# A nanobody against a Bacillota glyoxalase

The surface to be covered on this Bacillota glyoxalase is mostly loop and helix, with acidic side chains scattered among hydrophobic ones.

Target: MDKHIDECAKVFLRDQKQLFDEPVAYDLDEAKEFLEDCMAVYCKDIKELREVMDDEGMDVSELSNDELLEQLEVFKLDNGGYFFVEG

Starting nanobody: QVQLVETGGGLVQPGGSLRLSCTASGFTSRLAVLNWVRQAPGKGLEWLSGIEGYRGTISYADSVKGRFTISRDNAKNTLYLQMNSLQPDDTAVYFCARNKKPTLSSDLSAMAYWGQGTQVTVSS

Backbone model:
């Protein structure tokens, strides 16, 4: 269960233009639905983010930490932490 | 880094069929928009079809609508193009391409990663 779903959904609702030219979510409920549909993952730090992306089969071994954070599927939370959107 | 490799091209007679495959490796994404694009001899690039990852929305260029079918298998990181009723003017190098964003677009500037292409030749 994602204890951080409300926080992640707020950020996604605000920042989804990073991924999509047109919104896929117009309110908080739709943003939560999107994150649940895509099985988005909260990560407390870059180490967890790298582990999650590797577990999803992504080859991130060549990416620096800065390059990892520049990926379009990675979102930064306001108080630290991250979430990863893959589907 | 994303690597895209097309296979399945070849020589086929008019009216025939081919199925192209494109296997993605490296930094892949199930949300990615994947496309088929072709370049006929002496011509520019022509977008043919794209498939969106999130909702599975598919779009086709008018020139291939009804004859070509795009599909994807995310478990295999593979994009397909089934080409039916092939004619000589379908002769081209066929490329798969991935968009910068997971937003469906026929604009070639939207595409960040490209394969090296596979030759399809339609001739008697």
């Amino acid at each position: 269960m994602d204890k951080h779903i409300d926080e992640c959904a707020k950020v996604f609702l605000r920042d989804q233009k990073q991924l999509f030219d047109e919104p896929v979510a117009y309110d908080l409920d739709e943003a939560k639905e999107f994150l649940e549909d895509c099985m988005a993952v909260y990560c407390k730090d870059i180490k967890e983010l790298r582990e999650v992306m590797d577990d999803e089969g992504m080859d991130v071994s060549e990416l620096s930490n800065d390059e990892l954070l520049e990926q379009l599927e990675v979102f930064k939370l306001d108080n630290g932490g991250y979430f990863f959107v893959e589907g | 880094q994303v690597q895209l490799v097309e296979t399945g091209g070849g020589l086929v007679q008019p009216g025939g069929s081919l199925r192209l495959s494109c296997t993605a490796s490296g930094f892949t994404s199930r949300l990615a928009v994947l496309n088929w694009v072709r370049q006929a001899p002496g011509k520019g690039l022509e977008w043919l079809s794209g498939i969106e990852g999130y909702r599975g929305t598919i779009s086709y260029a008018d020139s291939v609508k009804g004859r070509f079918t795009i599909s994807r298998d995310n478990a295999k990181n593979t994009l397909y193009l089934q080409m039916n009723s092939l004619q000589p003017d379908d002769t081209a190098v066929y490329f798969c391409a991935r968009n910068k964003k997971p937003t469906l677009s026929s604009d070639l500037s939207a595409m960040a990663y490209w394969g090296q292409g596979t030759q399809v030749t339609v001739s008697s």

Structures and outcomes alike are computed, with each verdict resting on a score for the predicted interface rather than an experiment. Numbering is sequential along each chain, and substitutions always belong to the nanobody.

## Across the three CDR loops

G26Y/K100N, in CDR1 and CDR3, is inferior by the score to the starting design, our initial running best. It replaces a flexible glycine and removes a positive charge, but neither design docks reliably, so contacts cannot explain the result.

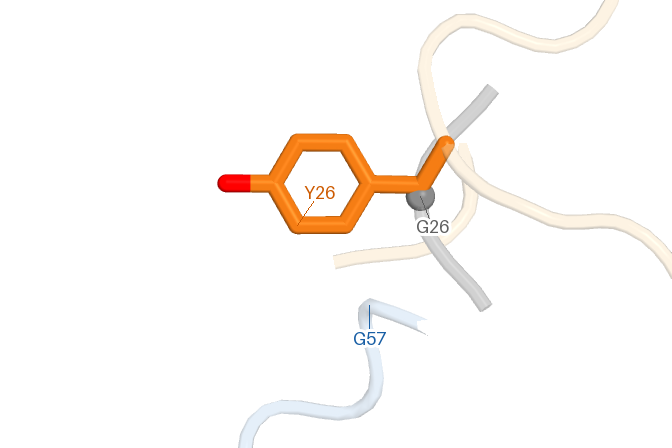
G26Y near target G57, with the old binder overlaid on the new pose, the old side chain gray, the new orange and target residues blue. Only one of the repeated predictions is pictured each time, with dashes for its possible hydrogen bonds; only those that persist from model to model count as bonds in the text.

L34M in CDR1 leaves the score about level and is not kept. One hydrophobic side chain replaces another of similar size, and the placement stays uncertain.

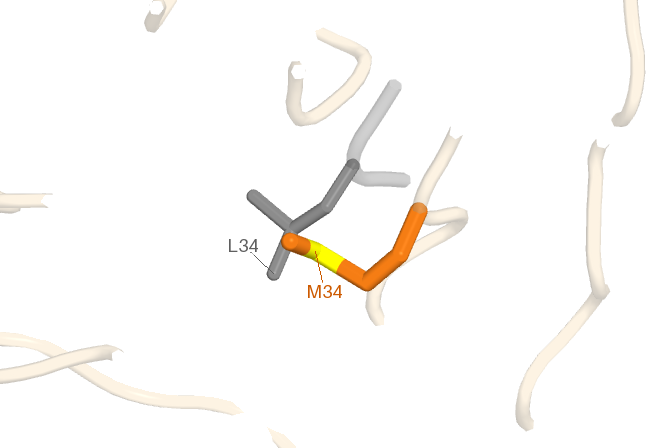
L34M, with no target residue near enough to draw.

S29M/Y54F is inferior by the score. CDR1 and CDR2 each give up a hydroxyl, again without a dependable pose to interpret.

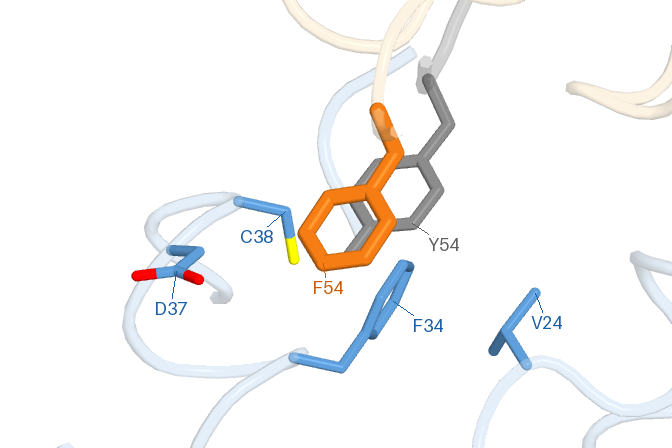
Y54F beside target V24, F34, D37 and C38.

R30H/L31F also scores as inferior. Two rings enter CDR1 and an arginine leaves, with the docking still unresolved.

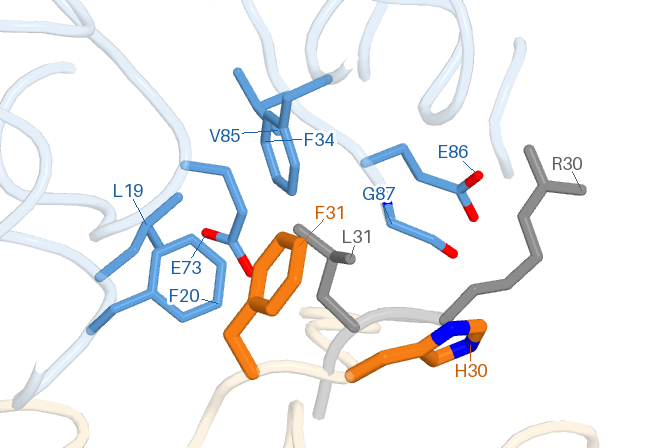
R30H/L31F among target residues including F20, F34, E73 and G87.

G26R/R55I gives another inferior score, so the starting design stands. Shifting a positive charge from CDR2 to CDR1 does not settle the pose either.

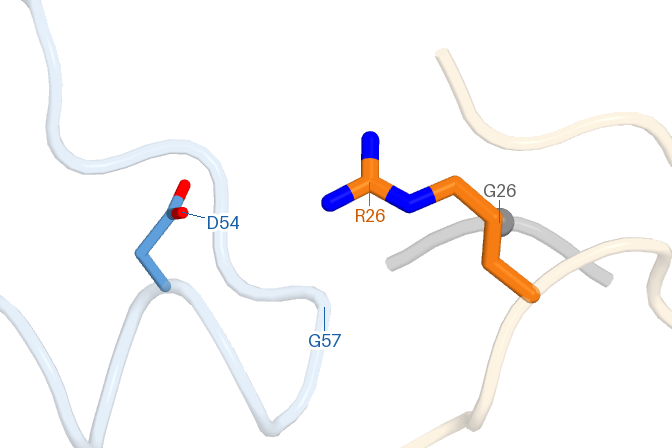
G26R near target D54 and G57, with the old binder overlaid on the new pose.

## CDR3 and the target's L19–D21 segment

K100L/T103N is superior by the score and becomes the running best. The nanobody now has a well-defined position: its N103 rests against target F20 and D21 and hydrogen-bonds to the D21 backbone, while its L100 just grazes target L72. An amide suits exposed backbone and leucine suits leucine, but the credit cannot be divided.

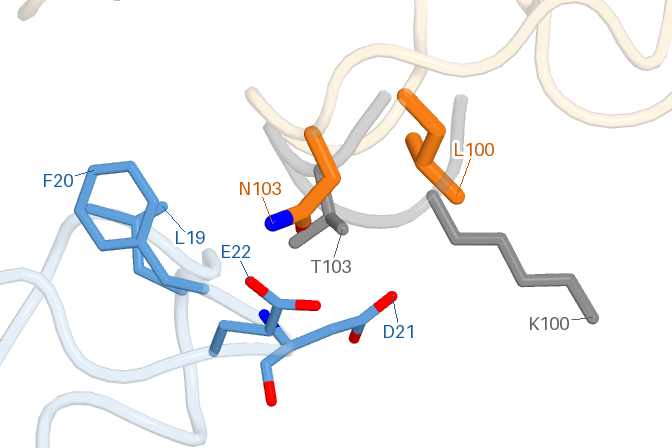
K100L/T103N with target L19, F20, D21 and E22.

Y54N/P102W is far inferior by the score. Beforehand, nanobody Y54 lies against target F34 and D37, and P102 against target L19 and F20; afterwards, no reliable pose remains. Either the lost CDR2 ring or the bulky tryptophan could be responsible.

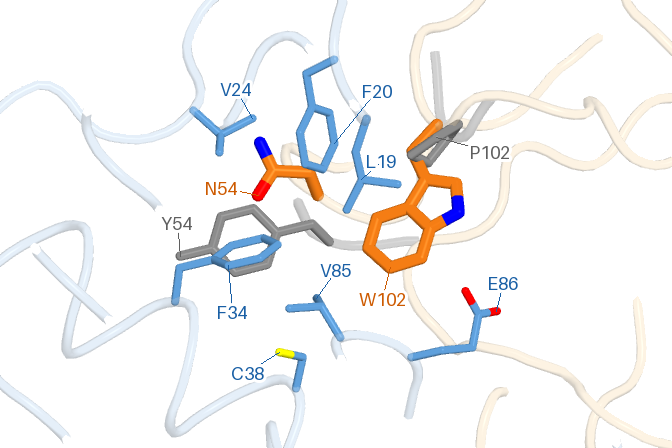
Y54N/P102W among target residues including L19, F20, V24 and F34.

P102Y alone is far superior by the score and is carried forward. Tyrosine keeps proline's contacts with target L19 and F20, adds a backbone-to-backbone hydrogen bond with L19, and reaches target E73, to which it also hydrogen-bonds. Proline has neither a backbone NH nor a hydroxyl, which plausibly explains the gain. Nearby, nanobody L100 settles onto target L72 and K101 onto target L19, although N103 leaves target F20.

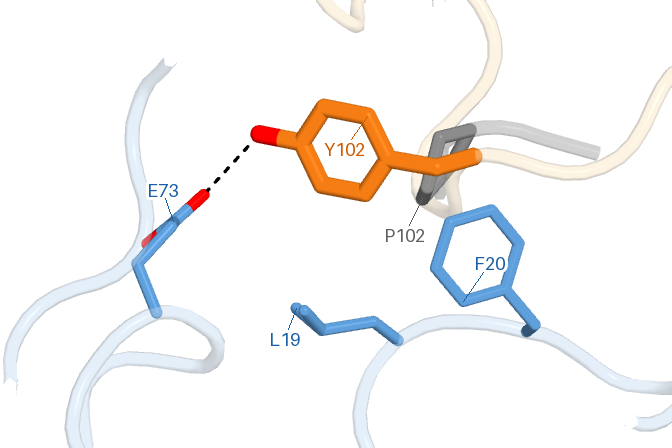
P102Y with target L19, F20 and E73.

## Around the target's F34 helix and C-terminus

L31H/L100G scores as far inferior. In the running best, these leucines meet the target at C38 and G87 (from CDR1) and at L72 (from CDR3). With a polar ring and a glycine instead, the placement becomes uncertain, perhaps because both loops lose hydrophobic contact.

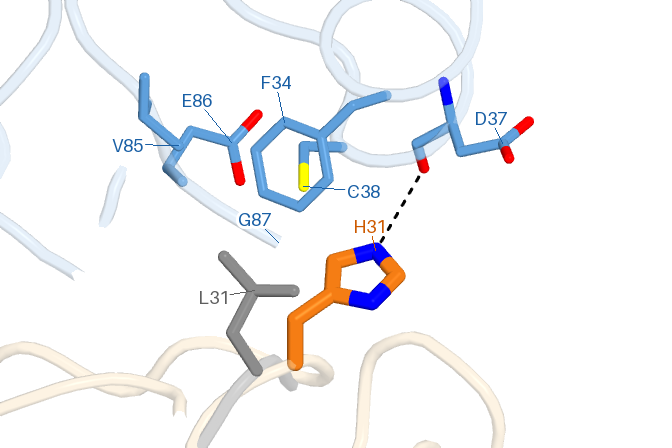
L31H among target residues including F34, D37, C38 and G87.

R30L/Y54V is likewise far inferior by the score. Leucine touches target G87 as arginine did. Valine, however, reaches only target F20 and F34, whereas tyrosine covered V24, F34, D37 and C38 and hydrogen-bonded to D37. Nanobody N103 regains target F20. The reduced contact with the helix is the likelier cause, though it is not isolated.

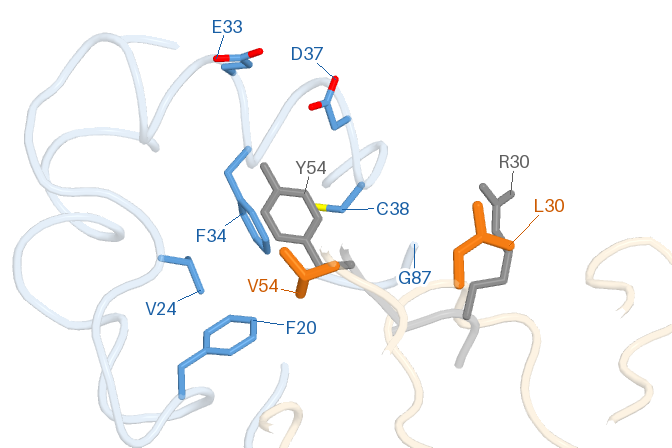
R30L/Y54V among target residues including F20, F34, D37 and G87.

R30Q/N103S is superior by the score, and both substitutions join the running best. Glutamine keeps arginine's contact with the target's terminal G87 and adds a hydrogen bond to its backbone. Serine preserves asparagine's contact and hydrogen bond with target D21 in less space. The new bond may help, but so may the smaller side chain.

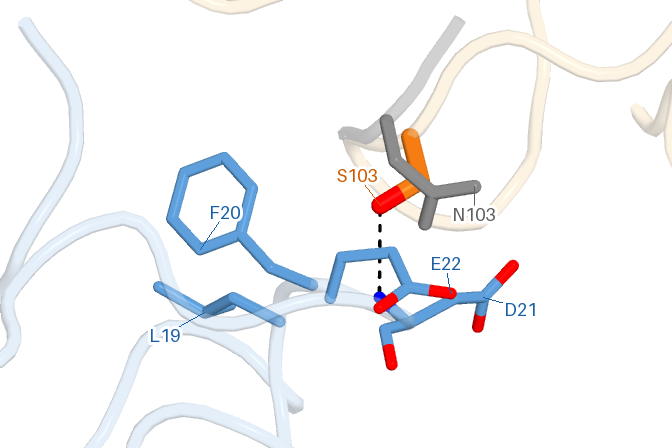
N103S with target L19, F20, D21 and E22.

With Y54M/S103Y the score is far inferior, and the pose is no longer trustworthy. Methionine cannot reproduce tyrosine's hydrogen bond to target D37, and a large ring may not fit where serine meets the target's D21 backbone.

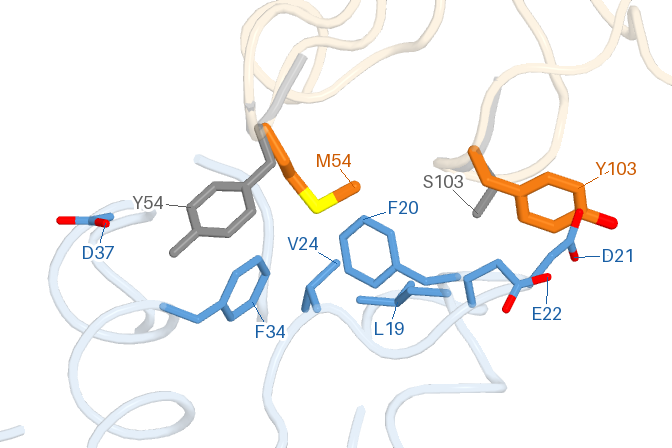
Y54M/S103Y overlaid on the earlier design's pose, near target residues including F20, D21, F34 and D37.

## The CDR1 and CDR3 contacts around target L72 and E73

F27Q/Y102M is inferior by the score. In CDR1, F27 nestles among target E56, M58, E73, F84 and E86; glutamine instead lies against target M58 and L63 and hydrogen-bonds to the D59 backbone. Methionine retains tyrosine's packing and backbone bond, but not the hydrogen bond to target E73.

Other contacts rearrange too. Nanobody G26 gains a backbone bond with target D59, and S29 trades its bond to the target's E86 backbone for one to E73. Nanobody L31 and R55 lose target F34 and V24, respectively. The new polar contacts apparently fail to make up for these losses.

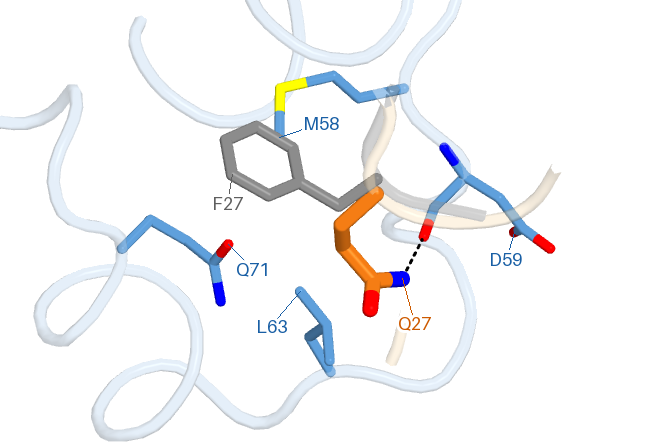
F27Q with target M58, D59, L63 and Q71, the old binder overlaid on the new pose.

Y102K also proves inferior by the score. Lysine keeps the backbone bond to target L19 and the contacts with L19, F20 and E73, and replaces the E73 hydrogen bond with a salt bridge. Yet nanobody S29 loses its bond to target E86, and L31 comes off target F34. Complementary charge seems insufficient here; tyrosine's rigid ring may seat the whole interface better.

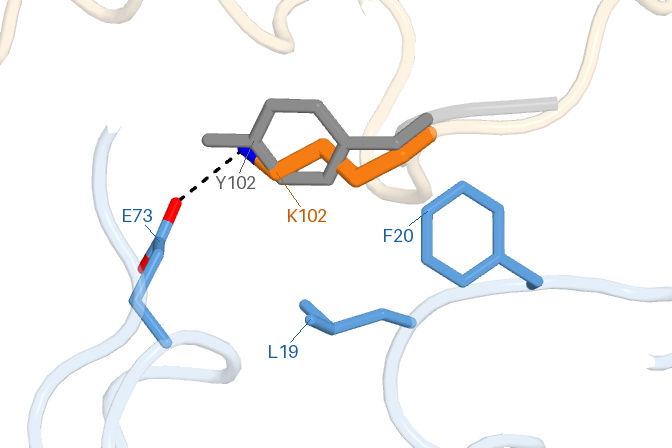
Y102K with target L19, F20 and E73.

By the score, L100A is inferior to the running best. Alanine hardly reaches target L72, where leucine sat snugly. Neighbouring K101 also loses its hydrogen bond to the target's K17 backbone, its contact with L19 and its salt bridge with D21. This suggests that leucine helps position the rest of CDR3.

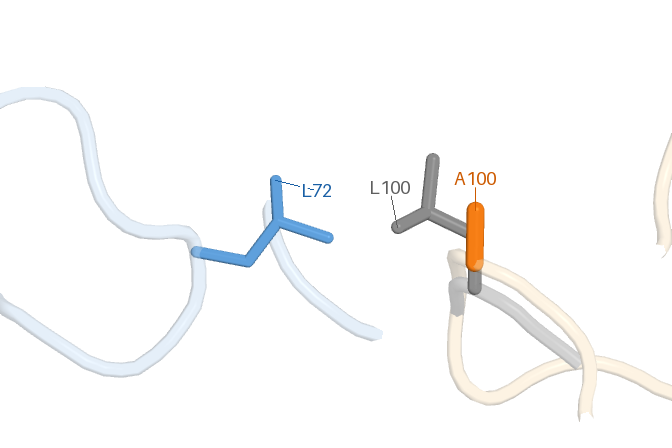
L100A beside target L72.

F27I is far inferior by the score. Of the target residues surrounding phenylalanine, isoleucine retains only M58, and nanobody S29 loses its bond to target E86. Hydrophobicity alone appears not to replace a broad, flat ring. The milder result with glutamine may reflect its alternative contacts, though that variant carries a second substitution.

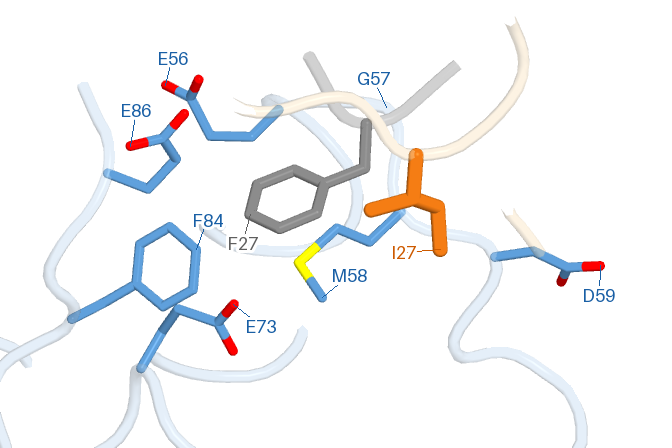
F27I among target residues including E56, M58, E73, F84 and E86.

## Along the target's exposed backbone

S29P/R55M scores as far inferior and cannot be placed reliably. In the running best, S29 in CDR1 hydrogen-bonds to the backbone of target E86, and R55 in CDR2 to that of target V24. Neither replacement side chain can donate such a bond, and proline may also distort CDR1.

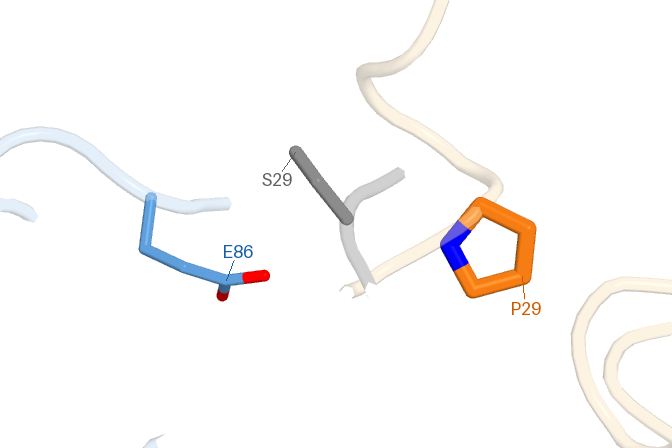
S29P overlaid on the earlier design's pose, beside target E86.

S103R is far inferior by the score. Serine's close contact and hydrogen bond with target D21 give way to an uncertain pose. Although arginine complements the nearby acidic residues, it is probably too large for a site that accepts serine and asparagine.

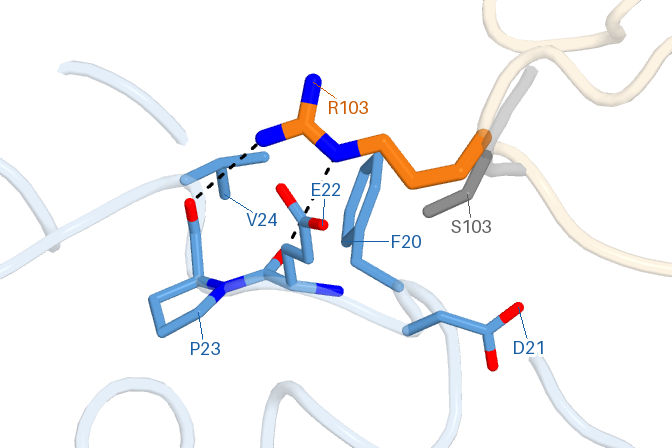
S103R with target F20, D21, E22, P23 and V24.

## The whole interface

The best design overall is the one reached with R30Q/N103S. Relative to the start it carries R30Q/K100L/P102Y/T103S, is far superior by the score, and has a confidently predicted interface.

Final nanobody: QVQLVETGGGLVQPGGSLRLSCTASGFTSQLAVLNWVRQAPGKGLEWLSGIEGYRGTISYADSVKGRFTISRDNAKNTLYLQMNSLQPDDTAVYFCARNLKYSLSSDLSAMAYWGQGTQVTVSS

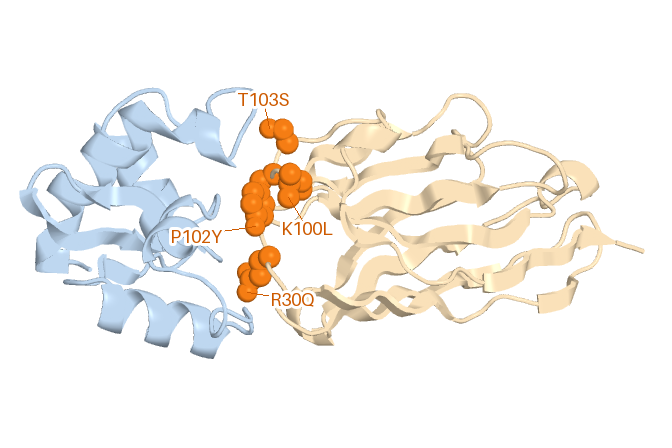
The final complex, with the target pale blue, the nanobody pale orange and side chains that differ from the start as orange spheres.

The predictions favor a CDR3 that follows the target's L19–D21 segment. Tyrosine at 102 has the clearest support, combining a backbone bond to target L19, packing against F20 and a hydrogen bond to E73. Around it belong a leucine at 100 to reach target L72 and a compact polar residue at 103, serine or asparagine, for the D21 backbone. Nanobody K101 supplies a salt bridge, though it is never varied.

In CDR1, the predictions favor phenylalanine at 27, against target M58 and F84. With less certainty, because the evidence comes from paired substitutions, they also favor leucine at 31 and tyrosine at CDR2 position 54 against the target's F34 helix, and hydrogen-bond donors at 29, 30 and 55 facing target backbone.

The changes to avoid are losing the rings at 27, 54 or 102, shortening the side chain at 100, and adding bulk at 103. Acidic as this surface is, a positive charge at 102 or 103 is predicted to serve less well than a neutral side chain that fits.